# Designing a minibinder against a bacterial PqqD family protein

The target is a bacterial HPr-rel-A system PqqD family protein.

Target sequence: MSKLNSLAISDNGFIFKPSTGESFTTNDLGLVIINLLKEGKSNEEIISAITEEFEVDAITAERDLYDYLDFLRTEKMID

Starting binder sequence: SEEVLEEEVRELLEEYVGILREEFPGNEKVEDTIELLYEIARSEYAEELAEELKEGLKEYKERYGRDESLEPIAKFIKVSELIEKFLAEQ

The two are predicted to dock like this:
């Protein structure tokens, strides 16, 4: 969680990691996920938010969330 | 020629820096990284930086404004190894 606070994240879906100089794009789903993670929301809370905002079922939301988390872990943006 | 190479890396870097400053105005850590990138642009690694910026900016422009990309998140500027090499030689 503390690693997320070191990122620069724009409302346009631009993510910059100052420690590595690397830049990333993320979509609207990704922005919802990363912002809720920064707020300290649980996975269950994030899944609920995804289902409401994107009108998808919980199974789809859970899969999308876990794929996103795996990317963040790989890029050392979360533990 | 050398003049063409210097102009190309400068133009590419100024384009990237412009995006960073537009997205993150006044961000001190972003500005610190920008300063480092300009140092690299004046070094023996300038050509490598230009290649990474050219490829990355092309990918960024192809995806710009598309919320429905195939990938919810993707890296498009891949300079961490270049930065590490530059700093190791300083």
């Amino acid at each position: 969680m503390s690693k997320l606070n070191s990122l620069a994240i724009s409302d346009n879906g631009f993510i910059f990691k100052p420690s590595t100089g690397e830049s990333f794009t993320t979509n609207d789903l990704g922005l919802v996920i990363i912002n809720l993670l920064k707020e300290g929301k649980s996975n269950e809370e994030i899944i609920s938010a995804i289902t409401e905002e994107f009108e998808v079922d919980a199974i789809t939301a859970e899969r999308d969330l876990y794929d996103y988390l795996d990317f963040l872990r790989t890029e050392k943006m979360i533990d | 020629s050398e003049e063409v190479l210097e102009e190309e890396v400068r133009e590419l870097l100024e384009e990237y820096v412009g995006i960073l400053r537009e997205e993150f105005p006044g961000n001190e850590k972003v500005e610190d990284t920008i300063e480092l990138l300009y140092e690299i642009a004046r070094s023996e690694y300038a050509e490598e930086l230009a290649e990474e910026l050219k490829e990355g900016l092309k990918e960024y422009k192809e995806r710009y404004g598309r919320d429905e990309s195939l990938e919810p998140i993707a890296k498009f500027i891949k300079v961490s190894e270049l930065i590490e090499k530059f700093l190791a030689e300083q």

All structures here are computed predictions, and every outcome is judged from the modelled interface rather than measured.

## 1. P72L

Q: In a binder loop, Pro72 rests against the target's Tyr68, and its backbone hydrogen-bonds to target Thr26 and Asn27. Does P72L reduce predicted binding relative to the starting design?

A: No, it increases it, and this design becomes the incumbent, on which further swaps are made. Leu72 keeps those contacts and also reaches target Leu29 and Asp64. The longer nonpolar side chain probably covers helical surface that proline's compact ring cannot.

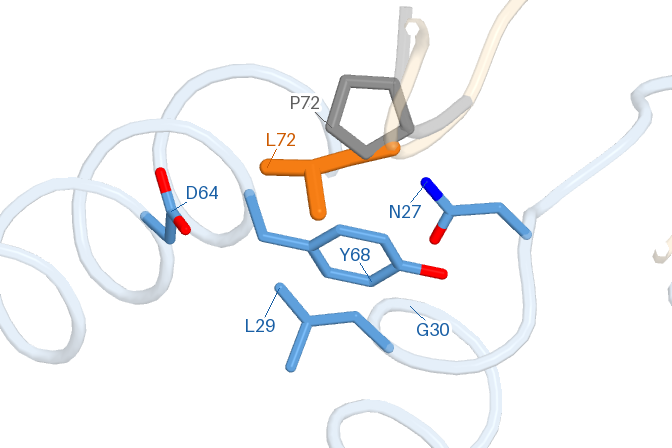
P72L beside target Asn27, Leu29, Asp64 and Tyr68, with the old side chain gray, the new one orange and target residues blue. Here and below, any dashes link polar atoms that lie close in one sampled model; the discussion ignores those that don't recur across predictions.

## 2. K75E, F76P and V79N

Q: On the binder's strand, Lys75 forms salt bridges with target Glu22 and Glu75, while Phe76 touches target Phe14, Ser23, Phe24 and Thr25. The binder's loop residue Val79 meets target Gly21. Is the version with K75E, F76P and V79N a better binder than the incumbent?

A: No, it is predicted to be far poorer. The new glutamate loses both salt bridges and sits near the target's like-charged Glu75. Binder Asn79 gains a hydrogen bond to target Gly21, but backbone bonds to target Ser23, Thr25, Thr26 and Asn27 disappear. Charge repulsion and proline's missing amide hydrogen could both disturb the strand pairing, though their effects cannot be separated here.

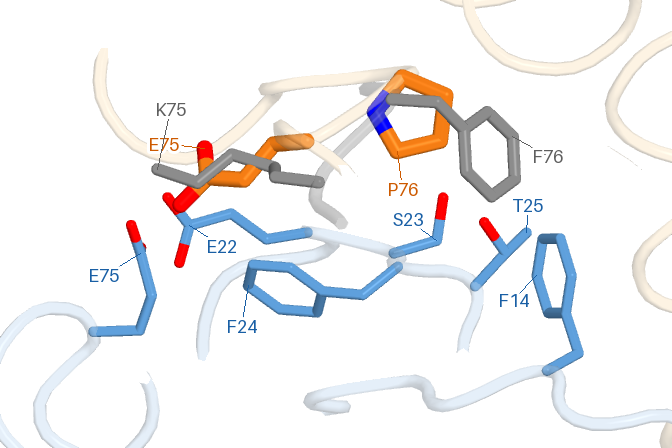
K75E and F76P with target Phe14, Glu22, Ser23, Phe24, Thr25 and Glu75.

## 3. E23N, A74F and I83V

Q: Glu23, in the binder's first helix, hydrogen-bonds to target Ser10 and Asn12. Binder Ala74 pairs with the backbone of target Thr25, and Ile83, in the binder's last helix, grazes target Thr20 and Gly21. Would E23N, A74F and I83V together make binding weaker or stronger?

A: Stronger, by prediction, so all three join P72L in the incumbent. Asn23 keeps the bond to target Ser10 but loses the one to Asn12, Phe74 keeps the same backbone pairing, and Val83 remains peripheral. Binder Thr33 gains packing against target Pro18. These small shifts do not clearly explain the gain, and no single swap can be credited.

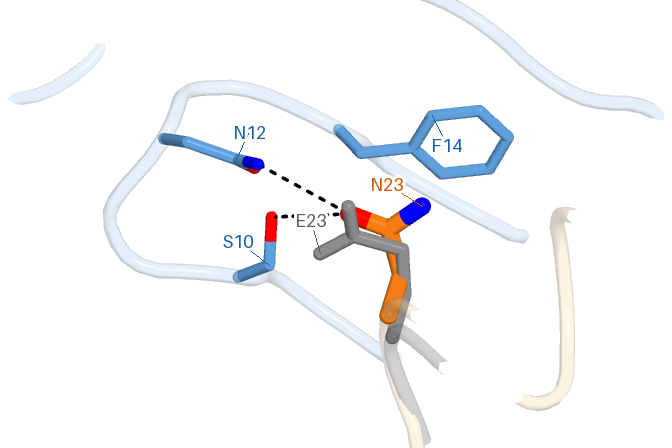
E23N with target Ser10, Asn12 and Phe14.

## 4. K29A

Q: Lys29, in the binder's second helix, leans on Pro18 in a target loop. Does K29A reduce binding?

A: No, predicted binding holds, and the incumbent stays, with Lys29. Alanine still touches target Pro18, which suggests that this contact needs neither lysine's length nor its charge.

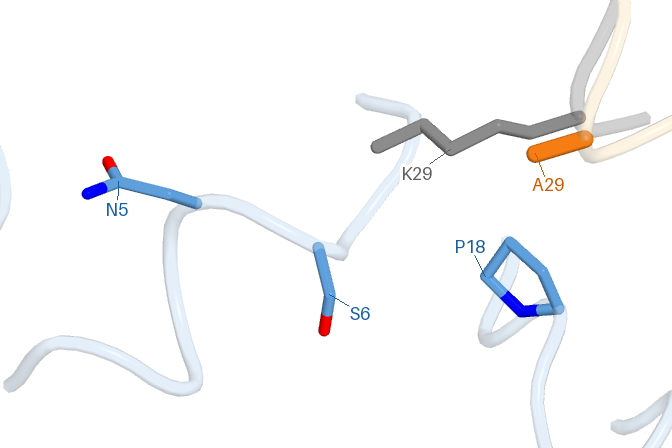
K29A with target Asn5, Ser6 and Pro18.

## 5. Y16S

Q: Tyr16, in the binder's first helix, lies against target Ser23 and hydrogen-bonds to it and to the backbone of target Gly21. Is the Y16S version a better binder than the incumbent?

A: No, it is modelled as a much poorer one. Ser16 makes no lasting contact, binder Leu20 loses its packing against target Phe14 and Phe16, and binder Thr33 no longer packs against target Pro18. Serine keeps a hydroxyl but is probably too short to deliver it, and removing the ring seems to loosen the surrounding interface.

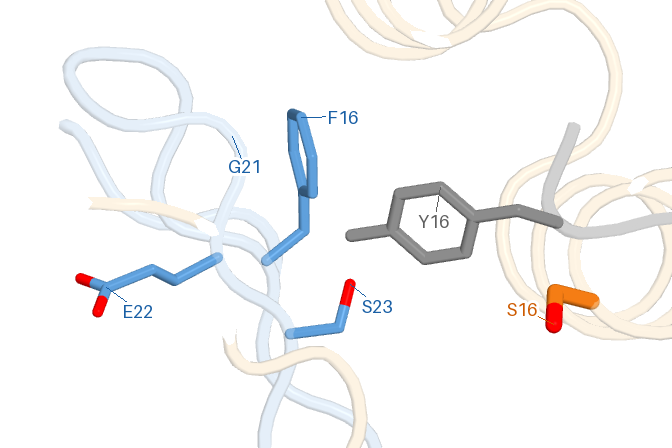
Y16S with target Phe16, Gly21, Glu22 and Ser23.

## 6. K75P

Q: The binder's Lys75 lies along target Phe24 and pairs its charge with target Glu22 and Glu75. Would the K75P variant bind more weakly than the incumbent, or more strongly?

A: More weakly, the prediction says. Pro75 touches target Phe24 and Phe71, but both salt bridges vanish, and binder Ile77 loses contact with target Glu22. Nonpolar packing apparently cannot replace a positive charge between two acidic side chains, and proline is also generally ill suited to strands.

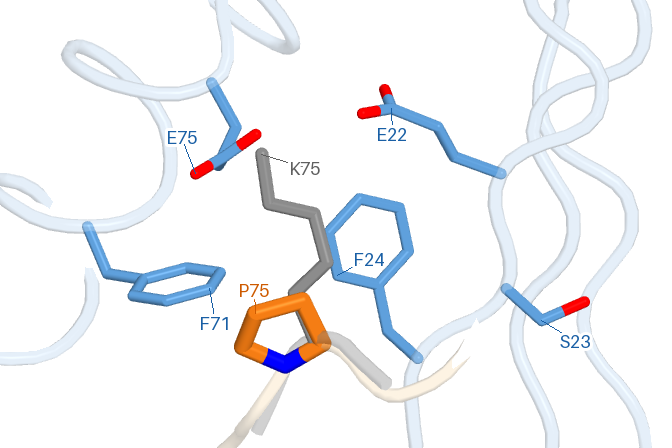
K75P with target Glu22, Phe24, Phe71 and Glu75.

## 7. Y60I

Q: From the binder's third helix, Tyr60 reaches the target's strand residues Phe14 and Thr25. Does Y60I reduce binding?

A: Yes, computed binding falls. Ile60 has no consistent contact with the target. Isoleucine is hydrophobic but shorter than tyrosine, so it probably cannot span the gap that the ring crosses.

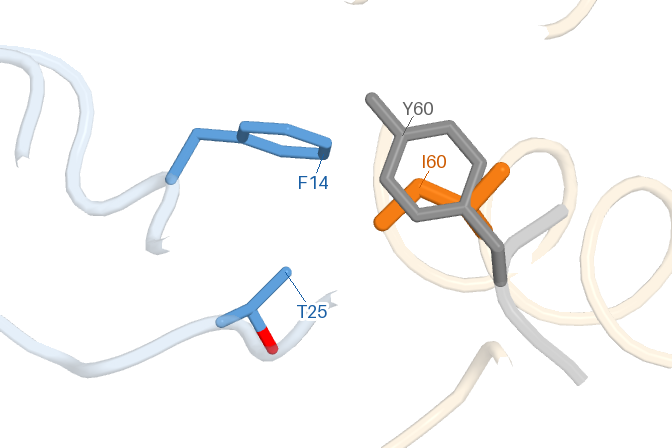
Y60I with target Phe14 and Thr25.

## 8. K29F

Q: The binder's Lys29 contacts target Pro18 from the second helix. Does K29F make a better binder than the incumbent?

A: No, the prediction is for a far poorer one. The variant has no reliable placement on the target, so its contacts cannot be read. Since alanine is tolerated here, the trouble more plausibly comes from a bulky, rigid ring than from losing lysine.

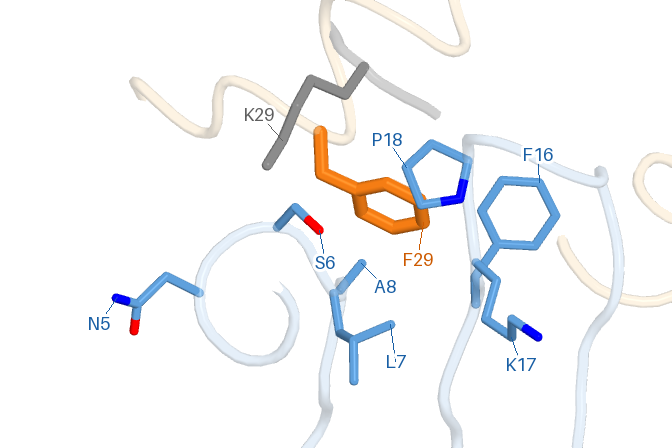
K29F with target residues including Ser6, Ala8, Phe16 and Pro18.

## 9. L20V, F76R and I77V

Q: Leu20, in the binder's first helix, sits against target Phe14 and Phe16. On the binder's strand, Phe76 covers target Phe14 and Ser23 through Thr25, and Ile77 touches target Glu22 and Ser23. Would L20V, F76R and I77V weaken binding or strengthen it?

A: They are expected to weaken it. Val20 retains both aromatic partners, while Val77 keeps only its backbone bond. Arg76 gives up backbone pairing with target Ser23 and forms salt bridges with target Glu22 and Glu75. Binder Lys75 loses its bridge to Glu22 and bonds through its backbone to target Thr25, and binder Leu72 and Ile73 lose contacts too. This suggests that the strand slips out of register, although no swap is isolated as the cause.

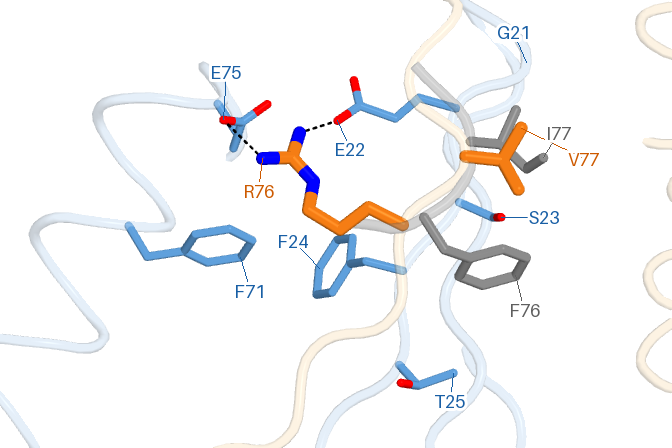
F76R and I77V with target Glu22, Ser23, Phe24, Thr25, Phe71 and Glu75.

## 10. F76V

Q: The binder's Phe76 pairs with the backbone of target Ser23 and touches target Phe14, Ser23, Phe24 and Thr25. Does F76V alone reduce binding?

A: No, modelled binding is about level, and the incumbent keeps Phe76. Val76 no longer reaches target Phe14, and binder Tyr60, Ile77 and Ser80 shed some contact, but the backbone pairing and the other packing at position 76 survive. Valine suits strands, so holding the strand in place may matter more here than having a ring.

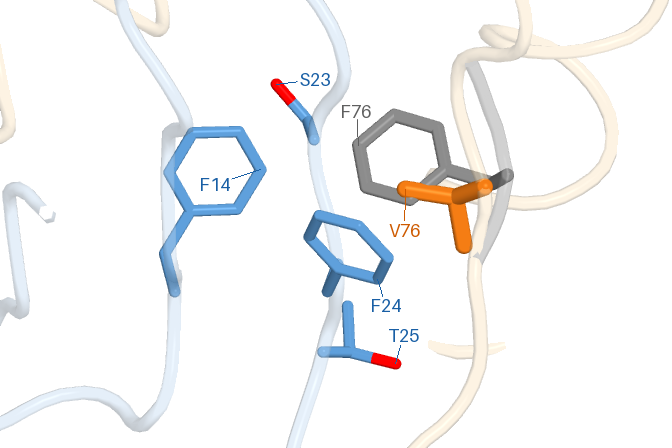
F76V with target Phe14, Ser23, Phe24 and Thr25.

## 11. F24N, K75R and I77V

Q: The binder's own Phe24, in a loop, nestles among target Ala8, Ile9, Ser10, Phe14 and Phe16. Binder Lys75 bridges target Glu22 and Glu75, and binder Ile77 touches target Glu22 and Ser23. Is the design with F24N, K75R and I77V better than the incumbent?

A: No, it is predicted to bind less well. Asn24 only skims the patch that the ring filled, Arg75 preserves both salt bridges, and Val77 keeps its backbone bond without the packing. A small polar group on a largely hydrophobic patch is a likely cost, but the other swaps may contribute.

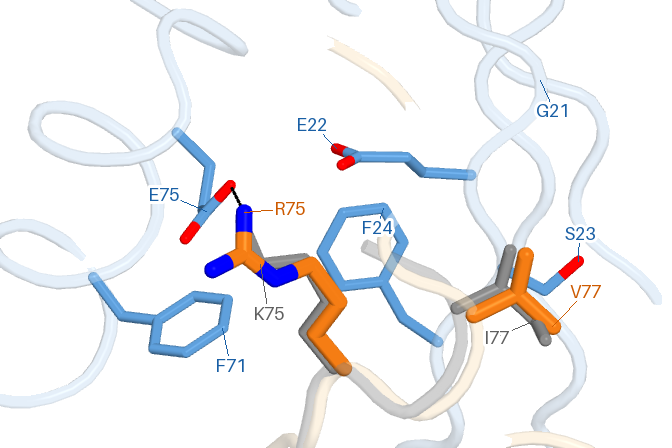
K75R and I77V with target Glu22, Ser23, Phe24 and Glu75.

## 12. E71H, K75P and F76L

Q: The binder's loop residue Glu71 bonds through its backbone to target Asn27. Its Lys75 bridges target Glu22 and Glu75, and its Phe76 covers target Phe14 and Ser23 through Thr25. Would a variant with E71H, K75P and F76L bind more weakly or more strongly?

A: Much more weakly, as computed. His71 keeps the backbone bond and Leu76 keeps most of the ring's contacts, but Pro75 sits against target Phe24 and Phe71 with no salt bridges. Binder Tyr16 gains target Phe16, while binder Tyr60, Ile77 and Ser80 lose some contacts. K75P is unfavorable alone and probably explains part of the drop; the larger loss suggests that its companions add to it.

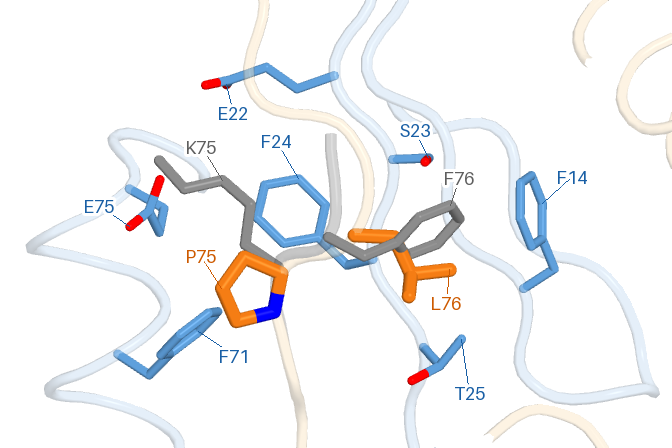
F76L and K75P with target Phe14, Glu22, Phe24, Thr25, Phe71 and Glu75.

## 13. S80V

Q: Ser80, in the binder's last helix, sits against target Thr20 and Glu22, hydrogen-bonding to Glu22 through both side chain and backbone. Does S80V reduce binding?

A: Yes, predicted binding drops sharply. No dependable bound arrangement emerges, so the reason is uncertain. Valine removes the hydroxyl and adds a branch next to the backbone, and that bulk may crowd a close approach to the target.

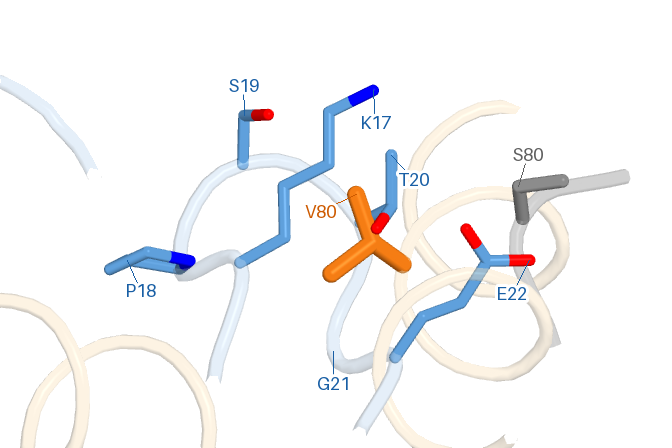
S80V laid onto the incumbent's pose, with target Ser19, Thr20, Gly21 and Glu22.

## 14. E68R

Q: Glu68 lies in a binder loop and makes no persistent contact with the target. Is the E68R version a better binder than the incumbent?

A: No, they are predicted to be on par, and Glu68 stays. Arg68 finds no regular partner either, so the position is probably too peripheral for a charge reversal to matter.

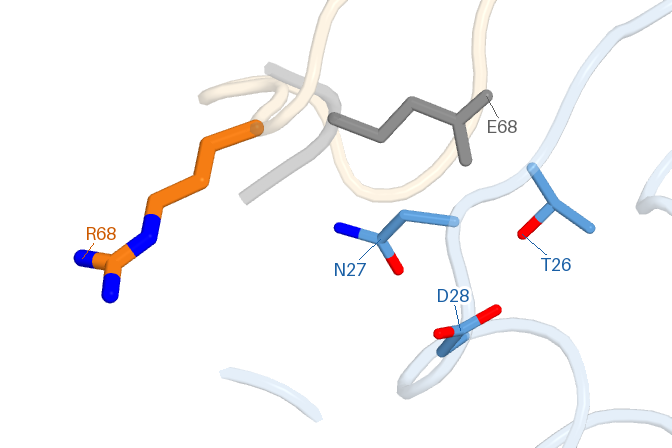
E68R with target Thr26, Asn27 and Asp28.

## 15. S80G

Q: The binder's Ser80 touches target Thr20 and Glu22 and offers its hydroxyl to the latter. Would the S80G variant bind more weakly than the incumbent, or more strongly?

A: More strongly, in the model, and S80G is carried into the incumbent. Gly80 retains only the backbone bond to target Glu22, while binder Val83 now settles against target Thr20. The hydroxyl appears dispensable. Together with the valine result, this suggests that less bulk lets the helix sit closer to the target loop.

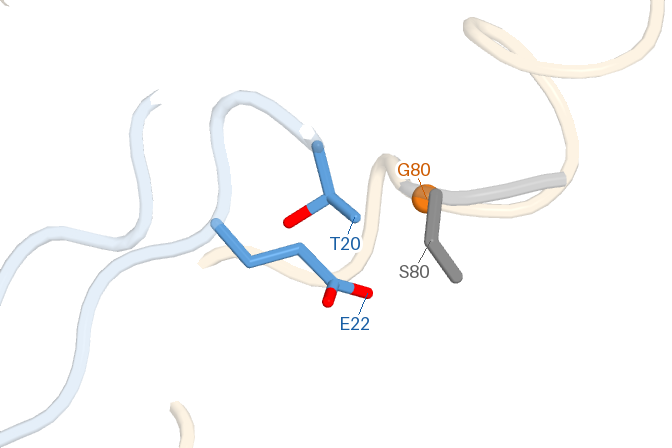
S80G with target Thr20 and Glu22.

## 16. Y16M

Q: The binder's Tyr16 hydrogen-bonds to target Gly21 and Ser23 and rests on the latter. Does Y16M reduce binding?

A: Yes, the expected loss is large. Met16 forms no stable contact, and binder Glu71 loses its backbone bond to target Asn27. Neither methionine's flexible bulk nor serine's hydroxyl replaces tyrosine, so the site probably needs a polar tip held out on a rigid ring.

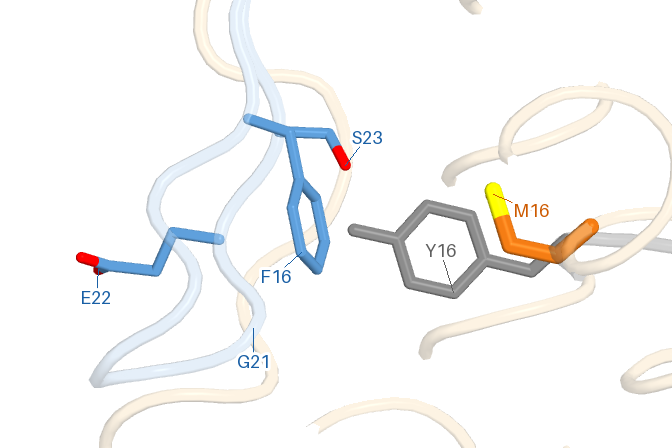
Y16M with target Phe16, Gly21, Glu22 and Ser23.

## 17. K29Q, T33K and L70E

Q: In the binder's second helix, Lys29 touches target Pro18, while Thr33 contacts target Phe16 and Pro18 and hydrogen-bonds to the proline's backbone. The binder's loop residue Leu70 brushes target Asn27. Do K29Q, T33K and L70E give a better binder than the incumbent?

A: No, a poorer one is predicted. Gln29 and Glu70 make much the same contacts as before. Lys33 keeps the hydrogen bond and target Phe16 but shifts its packing from target Pro18 to Gly21. Binder Ile77 and Val83 lose their packing against target Glu22 and Thr20, respectively. The longer lysine may unsettle the fit around this loop, though the swaps cannot be judged separately.

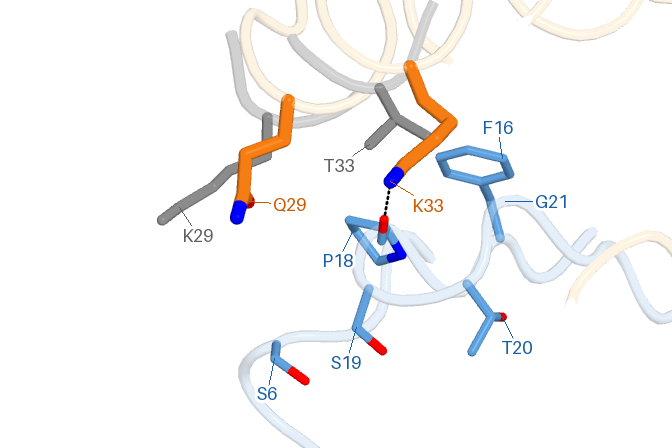
T33K and K29Q with target Phe16, Pro18, Thr20 and Gly21.

## What this target wants from a binder

The best design carries E23N, P72L, A74F, S80G and I83V. Its interface is confidently modelled, and it is predicted to bind far better than the start.

Final binder sequence: SEEVLEEEVRELLEEYVGILRENFPGNEKVEDTIELLYEIARSEYAEELAEELKEGLKEYKERYGRDESLELIFKFIKVGELVEKFLAEQ

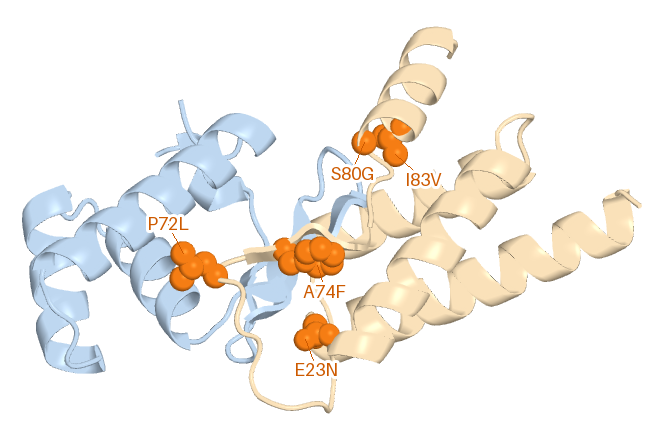
The whole final complex, with the target pale blue, the binder pale orange and side chains that differ from the start as orange spheres.

The predictions favor a binder strand and adjoining loop that pair with the target's backbone from Ser23 to Asn27. Along that stretch of the binder, they favor leucine at 72 to reach the target's helices and a positive side chain at 75 between target Glu22 and Glu75. Binder position 76 suits a nonpolar, strand-friendly residue such as phenylalanine or valine.

Elsewhere on the binder, they favor tyrosine at 16 to hydrogen-bond with target Gly21 and Ser23, the long aromatic reach of Tyr60, and glycine at 80 where the chains come close. Binder Leu20 and Phe24 supply hydrophobic cover for target Phe14 and Phe16, although neither is tested alone.

The predictions disfavor proline at binder position 75, a bulky ring at 29, branching at 80 and the loss of either interface tyrosine's ring. Less certainly, since the evidence comes from combined swaps, they also disfavor a negative charge at 75, proline or arginine at 76, and a small polar residue at 24.